# A minibinder against a DUF1579 domain-containing protein from Alteromonadales

Target sequence: MKKIIILISTLLTLSNNAWANGNCSEAEYRQFDFWLGQWQVTNKQNDNVSASKISSILDSCVILEEYQTPNGFKGKSLNMYDKQRKVWHQTWTDNSGLLLQLEGTLEGQSMVLKGRGKSAQGALLWHKISWTPNSDGSVRQHWQQSLDDGKTWATLFDGMYRKIKQ

Starting binder sequence: SSEEALKALREFLAKNQDPADAIEKALVKYKDESIATIGQALVDSYKDMDFPDAKEHVKKLEKVLKKYKEEKQ

Computed backbone of the complex, before any changes:
């Protein structure tokens, strides 16, 4: 009876250590964690104040974005580090039916993702989005498009994320 | 030249958050049709997007392009 109790205790200790580490624990998976939080989002284009909830899901393997404006626009994205290709990937979709797929890496302090798009007329374009954490805890998001294969970049959205606190 | 105008537009876009402001500055400096053509291409691209910010870009860009057309007359 005493030998069986010792064996069970040893197995439980090993099991706890293995599960405590979890999946997606490598440093690269944390490169976008500065974006986690509940945010108020403003921009220079208008006086709108939007809300964004950025959460860690799937045992910290994925960052979920849930974004909405006061006017009823809503979008979500899934953000993950693809270890095999060593790039970050975002899939965005929204209630206009847009699908946007972006990939890239951390460049300095900024997460920089790019993806191809098409206009309704079939013209190819680039999307580029950067997220830059600031020392005051805010995050700048700058979304640009290029109609000339990266020669010029025009802003679509340039906004500031600030934490919501009561 | 158009190359100089496009270089200036590229610099203004990099410095400005508002593409309408960048197009306007380049048109004031060079009065080049290639800049107006790019401005219209931006209008057409933003019109395909159902983002509130894209609608604001269209409104501002169309005003800039209309003013340029009138001043050319």
């Amino acid at each position: 009876m005493k030998k069986i109790i010792i064996l069970i205790s040893t197995l439980l200790t090993l099991s706890n250590n293995a599960w405590a580490n979890g999946n997606c624990s490598e440093a690269e998976y944390r490169q976008f964690d500065f974006w986690l939080g509940q945010w108020q989002v403003t921009n220079k284009q208008n006086d709108n104040v939007s809300a964004s909830k950025i959460s860690s899901i799937l045992d910290s393997c994925v960052i979920l974005e849930e974004y909405q404006t006061p006017n009823g626009f809503k979008g979500k994205s899934l953000n993950m580090y693809d270890k095999q290709r060593k790039v970050w990937h975002q899939t965005w979709t929204d209630n206009s039916g847009l699908l946007l797929q972006l990939e890239g890496t951390l460049e300095g302090q900024s997460m920089v993702l790019k993806g191809r798009g098409k206009s309704a007329q079939g013209a190819l374009l680039w999307h580029k989005i950067s997220w830059t954490p600031n020392s005051d805890g805010s995050v700048r998001q700058h979304w640009q498009q290029s109609l000339d294969d990266g020669k010029t970049w025009a802003t679509l959205f340039d906004g500031m994320y600030r934490k919501i606190k009561q | 030249s158009s190359e100089e105008a496009l270089k200036a537009l590229r610099e203004f876009l990099a410095k400005n958050q508002d593409p309408a402001d960048a197009i306007e500055k380049a048109l004031v400096k060079y009065k080049d049709e290639s800049i107006a053509t790019i401005g219209q291409a931006l209008v057409d691209s933003y019109k395909d997007m159902d983002f509130p910010d894209a609608k604001e870009h269209v409104k501002k860009l169309e005003k800039v392009l209309k003013k340029y057309k009138e001043e050319k007359q």

The site is a surface of strands edged by loops. It combines nonpolar target residues, including Phe73, Trp143, Leu147, Ala154 and Leu156, with polar ones such as Asn43, Asn46 and Gln145. The 73-residue binder meets it with helices and their connecting loops.

All structures and binding changes here come from a computer model, and none is measured. Each trial mutates the best design so far and is compared with it.

## Helix 3 and the binder's loops

Trial 1, L42K/F51Y, is predicted to weaken binding greatly. Beforehand, binder Leu42 rests against the target's Leu147 and Ala154, and binder Phe51 against its Phe73 and Leu156. The variant cannot be placed reliably, so its contacts are unknown. A charge or a hydroxyl may be costly to bury against these nonpolar patches.

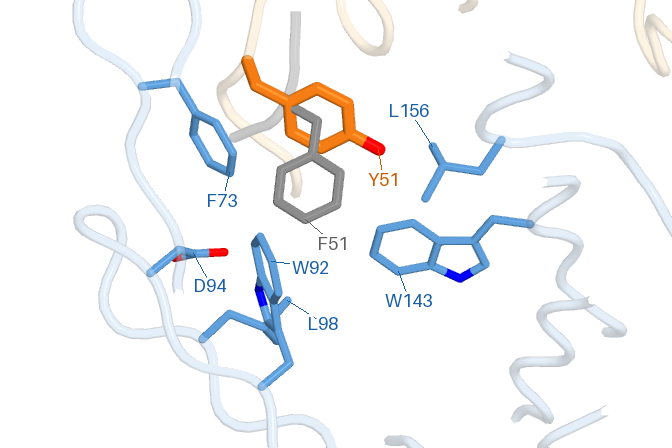
F51Y overlaid on the earlier design's pose, with the old side chain gray, the new one orange and target residues, including Phe73 and Leu156, blue. Each close-up shows one of several predicted models, with close polar atoms joined by dashes; the text counts only contacts that most of the models share.

In trial 2, P19I/Y46F is expected to hurt badly. Binder Pro19 only grazes the target, whereas Tyr46 lies against target Gln145 and Leu156 and hydrogen-bonds to the backbone of target Thr155. Phenylalanine lacks tyrosine's hydroxyl, and replacing proline may alter helix 2, but without a dependable model of the complex neither cause is established.

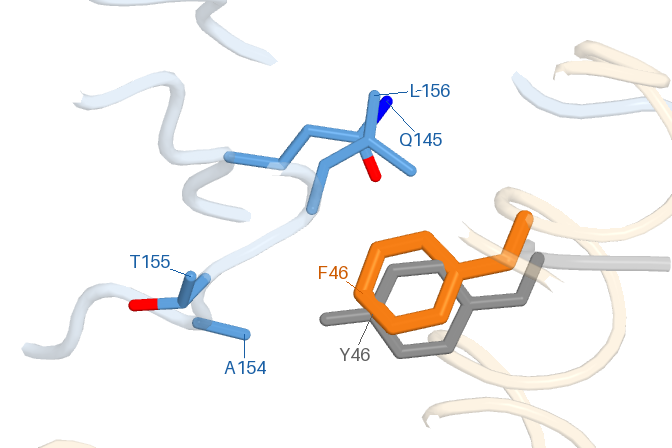
Y46F beside target Gln145, Thr155 and Leu156.

Trial 3, Q17T/D50G, is predicted to strengthen binding greatly, and both mutations are carried forward. Binder Gln17 lay against target Lys44 and hydrogen-bonded to Thr155 and Asp158; the shorter threonine only brushes them. Gly50 replaces aspartate's contact with target Ser96 by a hydrogen bond from its own backbone. Nearby, binder Asp44, Met49 and Phe51 gain contacts with target Gln121, Trp143 and Tyr67, respectively. Glycine's flexibility may let the loop settle against the aromatic residues, although neither mutation is tested alone.

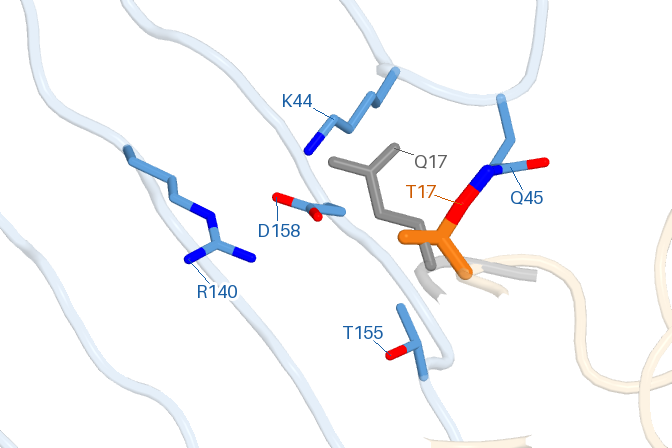
Q17T beside target Lys44, Gln45, Thr155 and Asp158.

## The flanking helices and the aromatic patch

With R10F/E56K, trial 4 is predicted to bind far worse. Binder Arg10 had touched target Thr152, and Glu56 had hydrogen-bonded to target Asn46 and Asn48. No trustworthy pose emerges. An exposed aromatic ring on helix 1 or the charge reversal on helix 4 could be responsible.

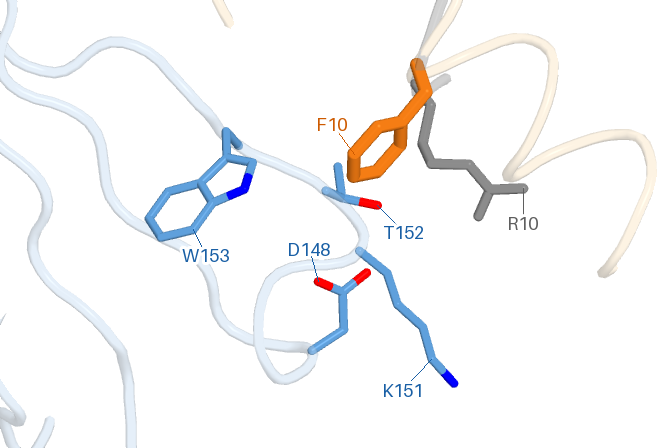
R10F overlaid on the earlier design's pose, near target Lys151 and Thr152.

Trial 5 makes T17N/F51T and is expected to hurt severely. Binder Thr17 has little contact to lose, but Phe51 sits among the target's Tyr67, Phe73, Trp143 and Phe157. The variant's placement is uncertain; plausibly, a small polar threonine cannot fill the space the ring leaves.

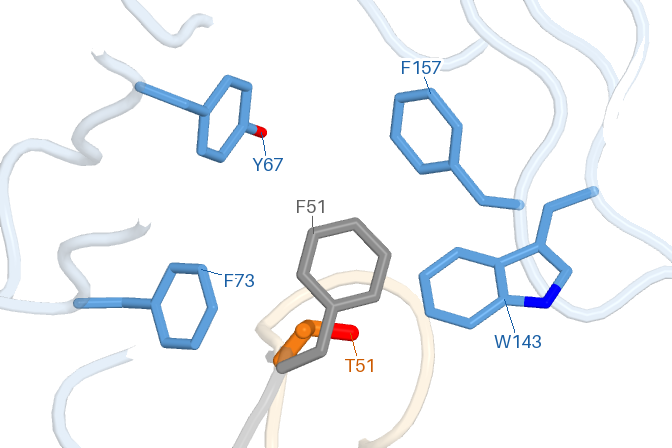
F51T among target Tyr67, Phe73, Trp143 and Phe157.

S45V/F51L, in trial 6, is predicted to weaken binding sharply, again leaving no reliable pose. Valine cannot reproduce the hydrogen bond from binder Ser45 to target Gln145. Leucine keeps position 51 nonpolar but lacks a flat ring, so shape may matter there, though the serine change could also account for the loss.

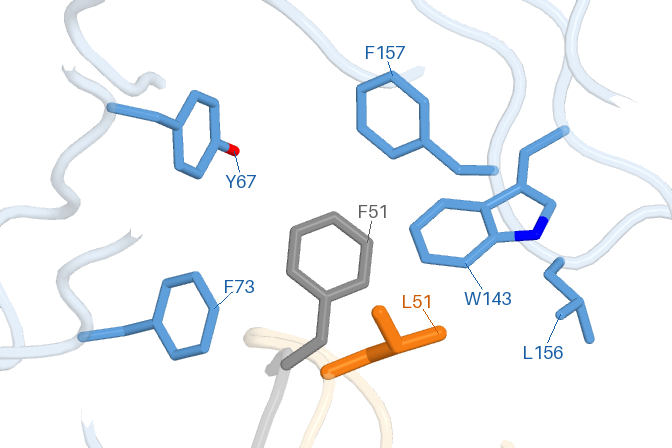
F51L among target Tyr67, Phe73, Trp143 and Phe157.

Trial 7, A41P/E56M, is expected to hurt. Pro41, like alanine, only skims target Leu147. Met56 lies against target Gln45 in place of glutamate's hydrogen bonds to Asn46 and Asn48, and binder Asp53 also loses its bonds to those asparagines. The cost may come from this thinner polar network or from proline straining helix 3.

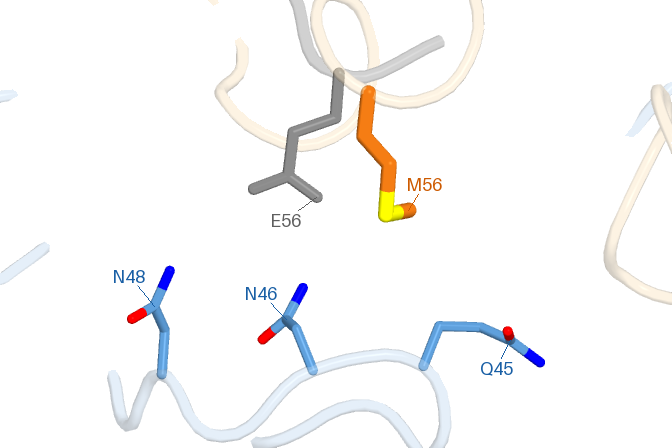
E56M beside target Gln45, Asn46 and Asn48.

For T17G/M49D in trial 8, much worse binding is predicted, and the complex cannot be modelled with confidence. Binder Met49 had covered target Trp143 and Leu156, where aspartate would probably shed water without gaining a polar partner. Glycine may also loosen the lightly engaged loop at position 17.

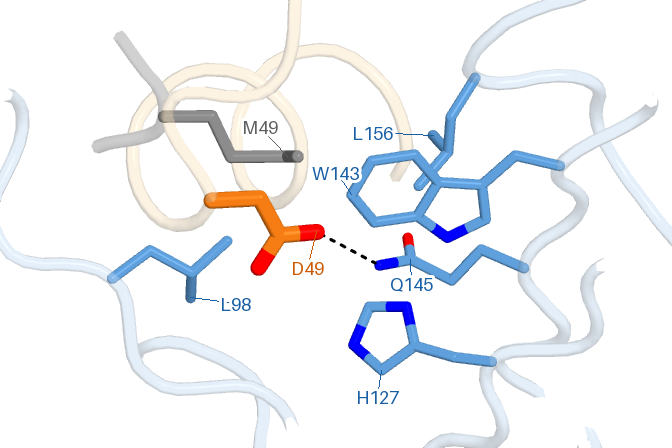
M49D near target Trp143 and Leu156.

## Helix 3 beside target Gln121 and Leu147

Trial 9, D44E/A54P, is predicted to bind far worse. Binder Asp44 had leaned on target Gln121, but the longer glutamate finds no lasting partner. Pro54 meets target Leu156 more fully than alanine did, while binder Gly50 loses its hydrogen bond to target Ser96. Proline may distort helix 4 and the preceding loop.

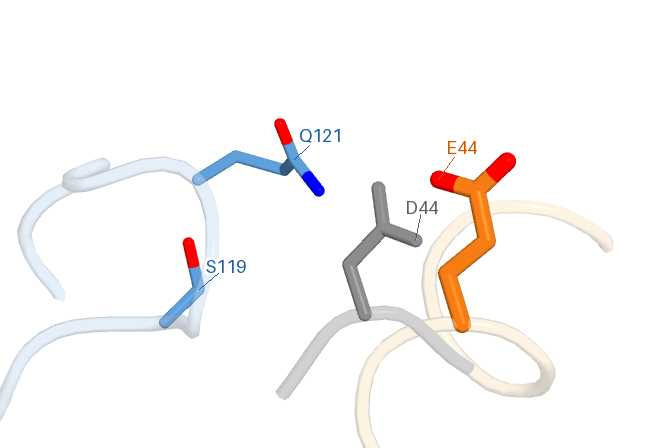
D44E near target Ser119 and Gln121.

In trial 10, A41L/D44G is expected to hurt. The larger Leu41 reaches target Leu147, but Gly44 keeps only a glancing contact with target Ser119 and Gln121. Binder Asp53 also loses its hydrogen bonds to target Asn46 and Asn48. The added nonpolar contact apparently fails to offset the losses.

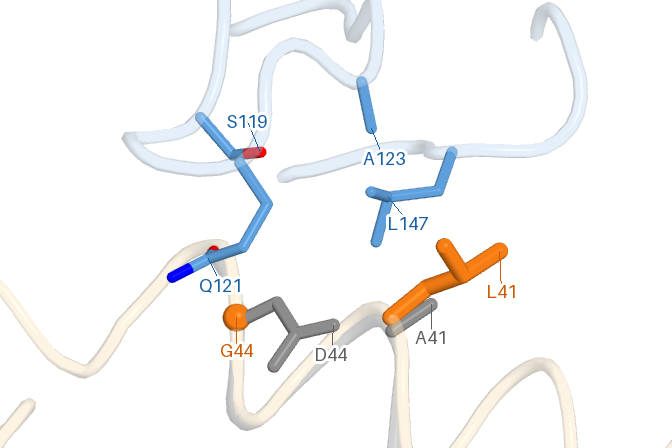
A41L/D44G near target Ser119, Gln121 and Leu147.

Trial 11 introduces T17E/D44V and is predicted to weaken binding greatly. Val44 preserves the contact with target Gln121, Glu17 makes no persistent contact, and binder Asp53 again lets go of target Asn46 and Asn48. Repulsion between Glu17 and target Asp158, or valine's poor fit to a helix, may contribute.

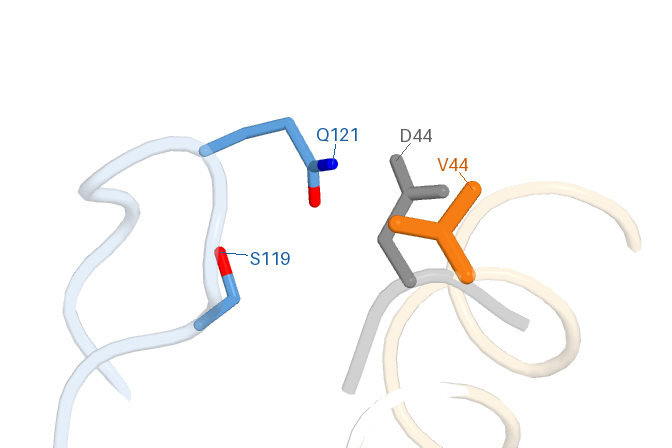
D44V near target Ser119 and Gln121.

S45N/E56S, in trial 12, leaves predicted binding about the same and is not kept. Asn45 retains serine's hydrogen bond to target Gln145 and adds contact with Leu147, which binder Leu42 gives up. Ser56 no longer reaches target Asn46 or Asn48. Either Glu56's hydrogen bonds are dispensable, or gains such as a bond from binder Thr17 to target Asp158 compensate.

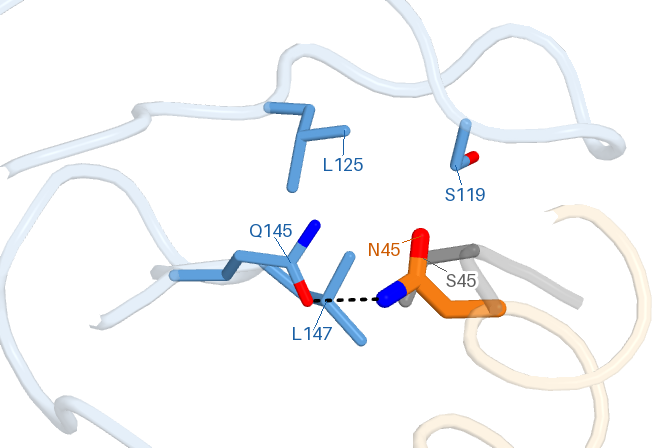
S45N beside target Gln145 and Leu147.

Trial 13, A41E/D48R, is expected to hurt badly. Glu41 hydrogen-bonds to target Ser119 and presses on Leu147, while Arg48, like the aspartate it replaces, hardly engages the target. The binder shifts, and its Leu42, Asp44 and Tyr46 lose their packing against target Leu147, Gln121 and Gln145, respectively. The local gain seems to come at the expense of helix 3's overall fit.

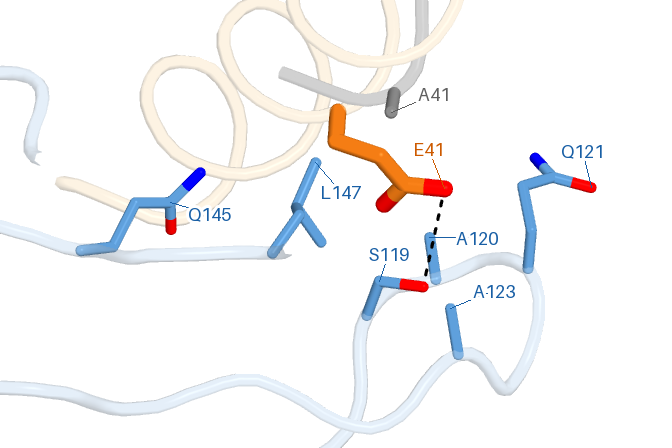
A41E near target Ser119, Gln121 and Leu147.

## Helix 4 and the surface around target Leu156

Trial 14, A41G/D53E, is predicted to bind better and becomes the best design so far. Gly41 stays at the fringe of target Leu147. Binder Asp53 had hydrogen-bonded to target Asn43, Asn46 and Asn48 and touched Phe157. Glu53 gives up Asn48, keeps the rest, and lays its longer side chain against target Asn43 and Gln45. Binder Arg10 also regains a hydrogen bond to the backbone of target Lys151. Glutamate's reach may suit this amide-rich edge, but its effect cannot be separated from glycine's.

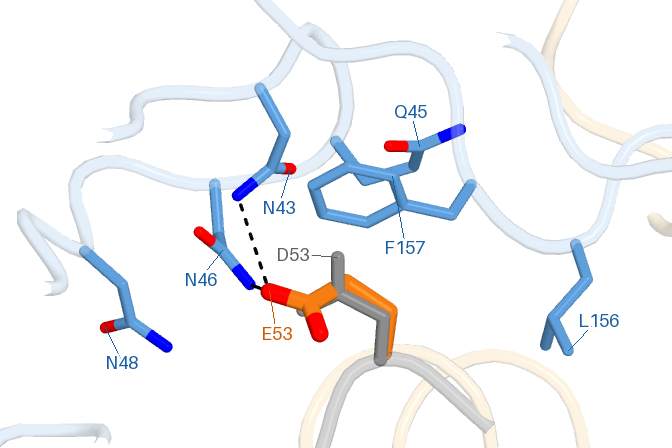
D53E among target Asn43, Gln45, Asn46 and Phe157.

In trial 15, D48G/M49V is expected to make little difference and is not retained. Position 48 remains marginal to the interface, and Val49 covers target Trp143 and Leu156 as methionine did. Set beside trial 8, this suggests that nonpolar character matters more than length at position 49.

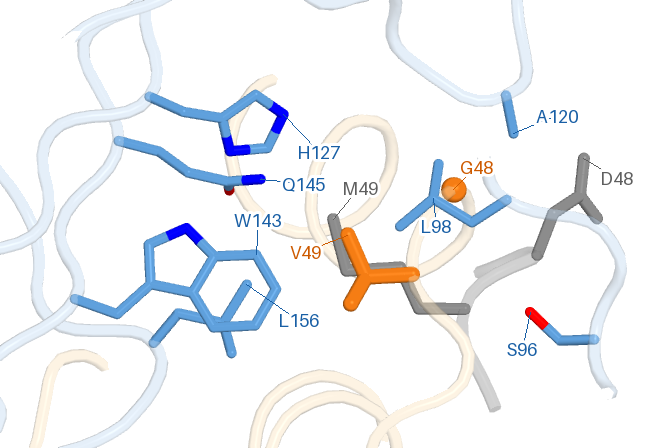
D48G/M49V near target Ala120, Trp143 and Leu156.

With L13S/A54L, trial 16 is predicted to bind far worse, and no reliable pose results. Binder Leu13 had rested on target Ala154, a nonpolar contact that serine would poorly replace. Binder Ala54 had just reached target Leu156, and leucine there may crowd the interface.

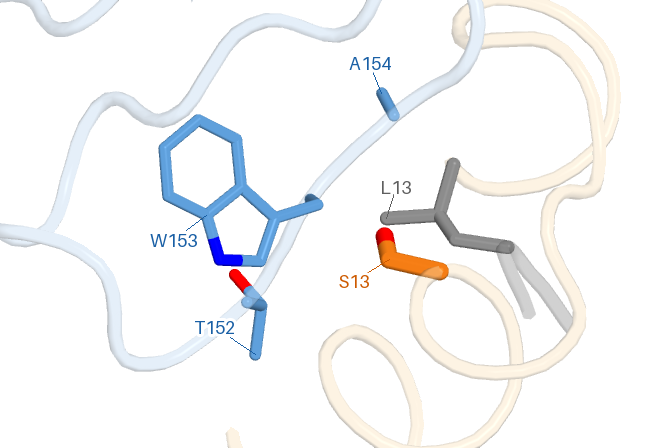
L13S near target Thr152, Trp153 and Ala154.

## The whole interface

The best design overall carries Q17T/A41G/D50G/D53E. Its interface is modelled with confidence, and it is predicted to bind far better than the starting design.

Final binder sequence: SSEEALKALREFLAKNTDPADAIEKALVKYKDESIATIGQGLVDSYKDMGFPEAKEHVKKLEKVLKKYKEEKQ

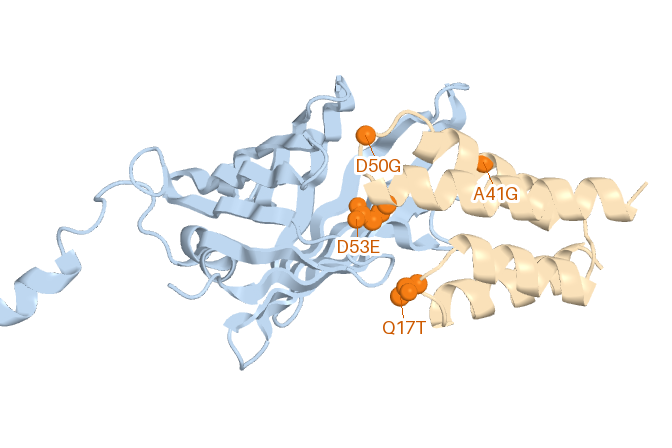
The final complex, with the target pale blue, the binder pale orange and side chains that differ from the start as orange spheres.

Because the mutations come in pairs, preferences at single positions remain inferences. The predictions favor a nonpolar center: phenylalanine at binder position 51 against target Phe73, Trp92 and Trp143, and methionine or valine at 49 against Trp143 and Leu156. Binder leucines at 13 and 42 cover target Ala154, with Leu42 also on Leu147, while binder Tyr46 both hydrogen-bonds to target Gln145 and rests on Leu156.

Around that center, they favor binder Gly50, whose backbone bonds to target Ser96, together with Thr17. They also favor Glu53, which reaches target Asn43 and Asn46, together with Gly41, and keeping Asp44 beside target Gln121. Binder positions 45, 48 and 56 tolerate some substitutions.

The predictions argue against charged or polar replacements at binder positions 13, 42, 49 and 51, against new prolines in helices 3 and 4, and against larger side chains at 41 or 54, even where these add a local contact.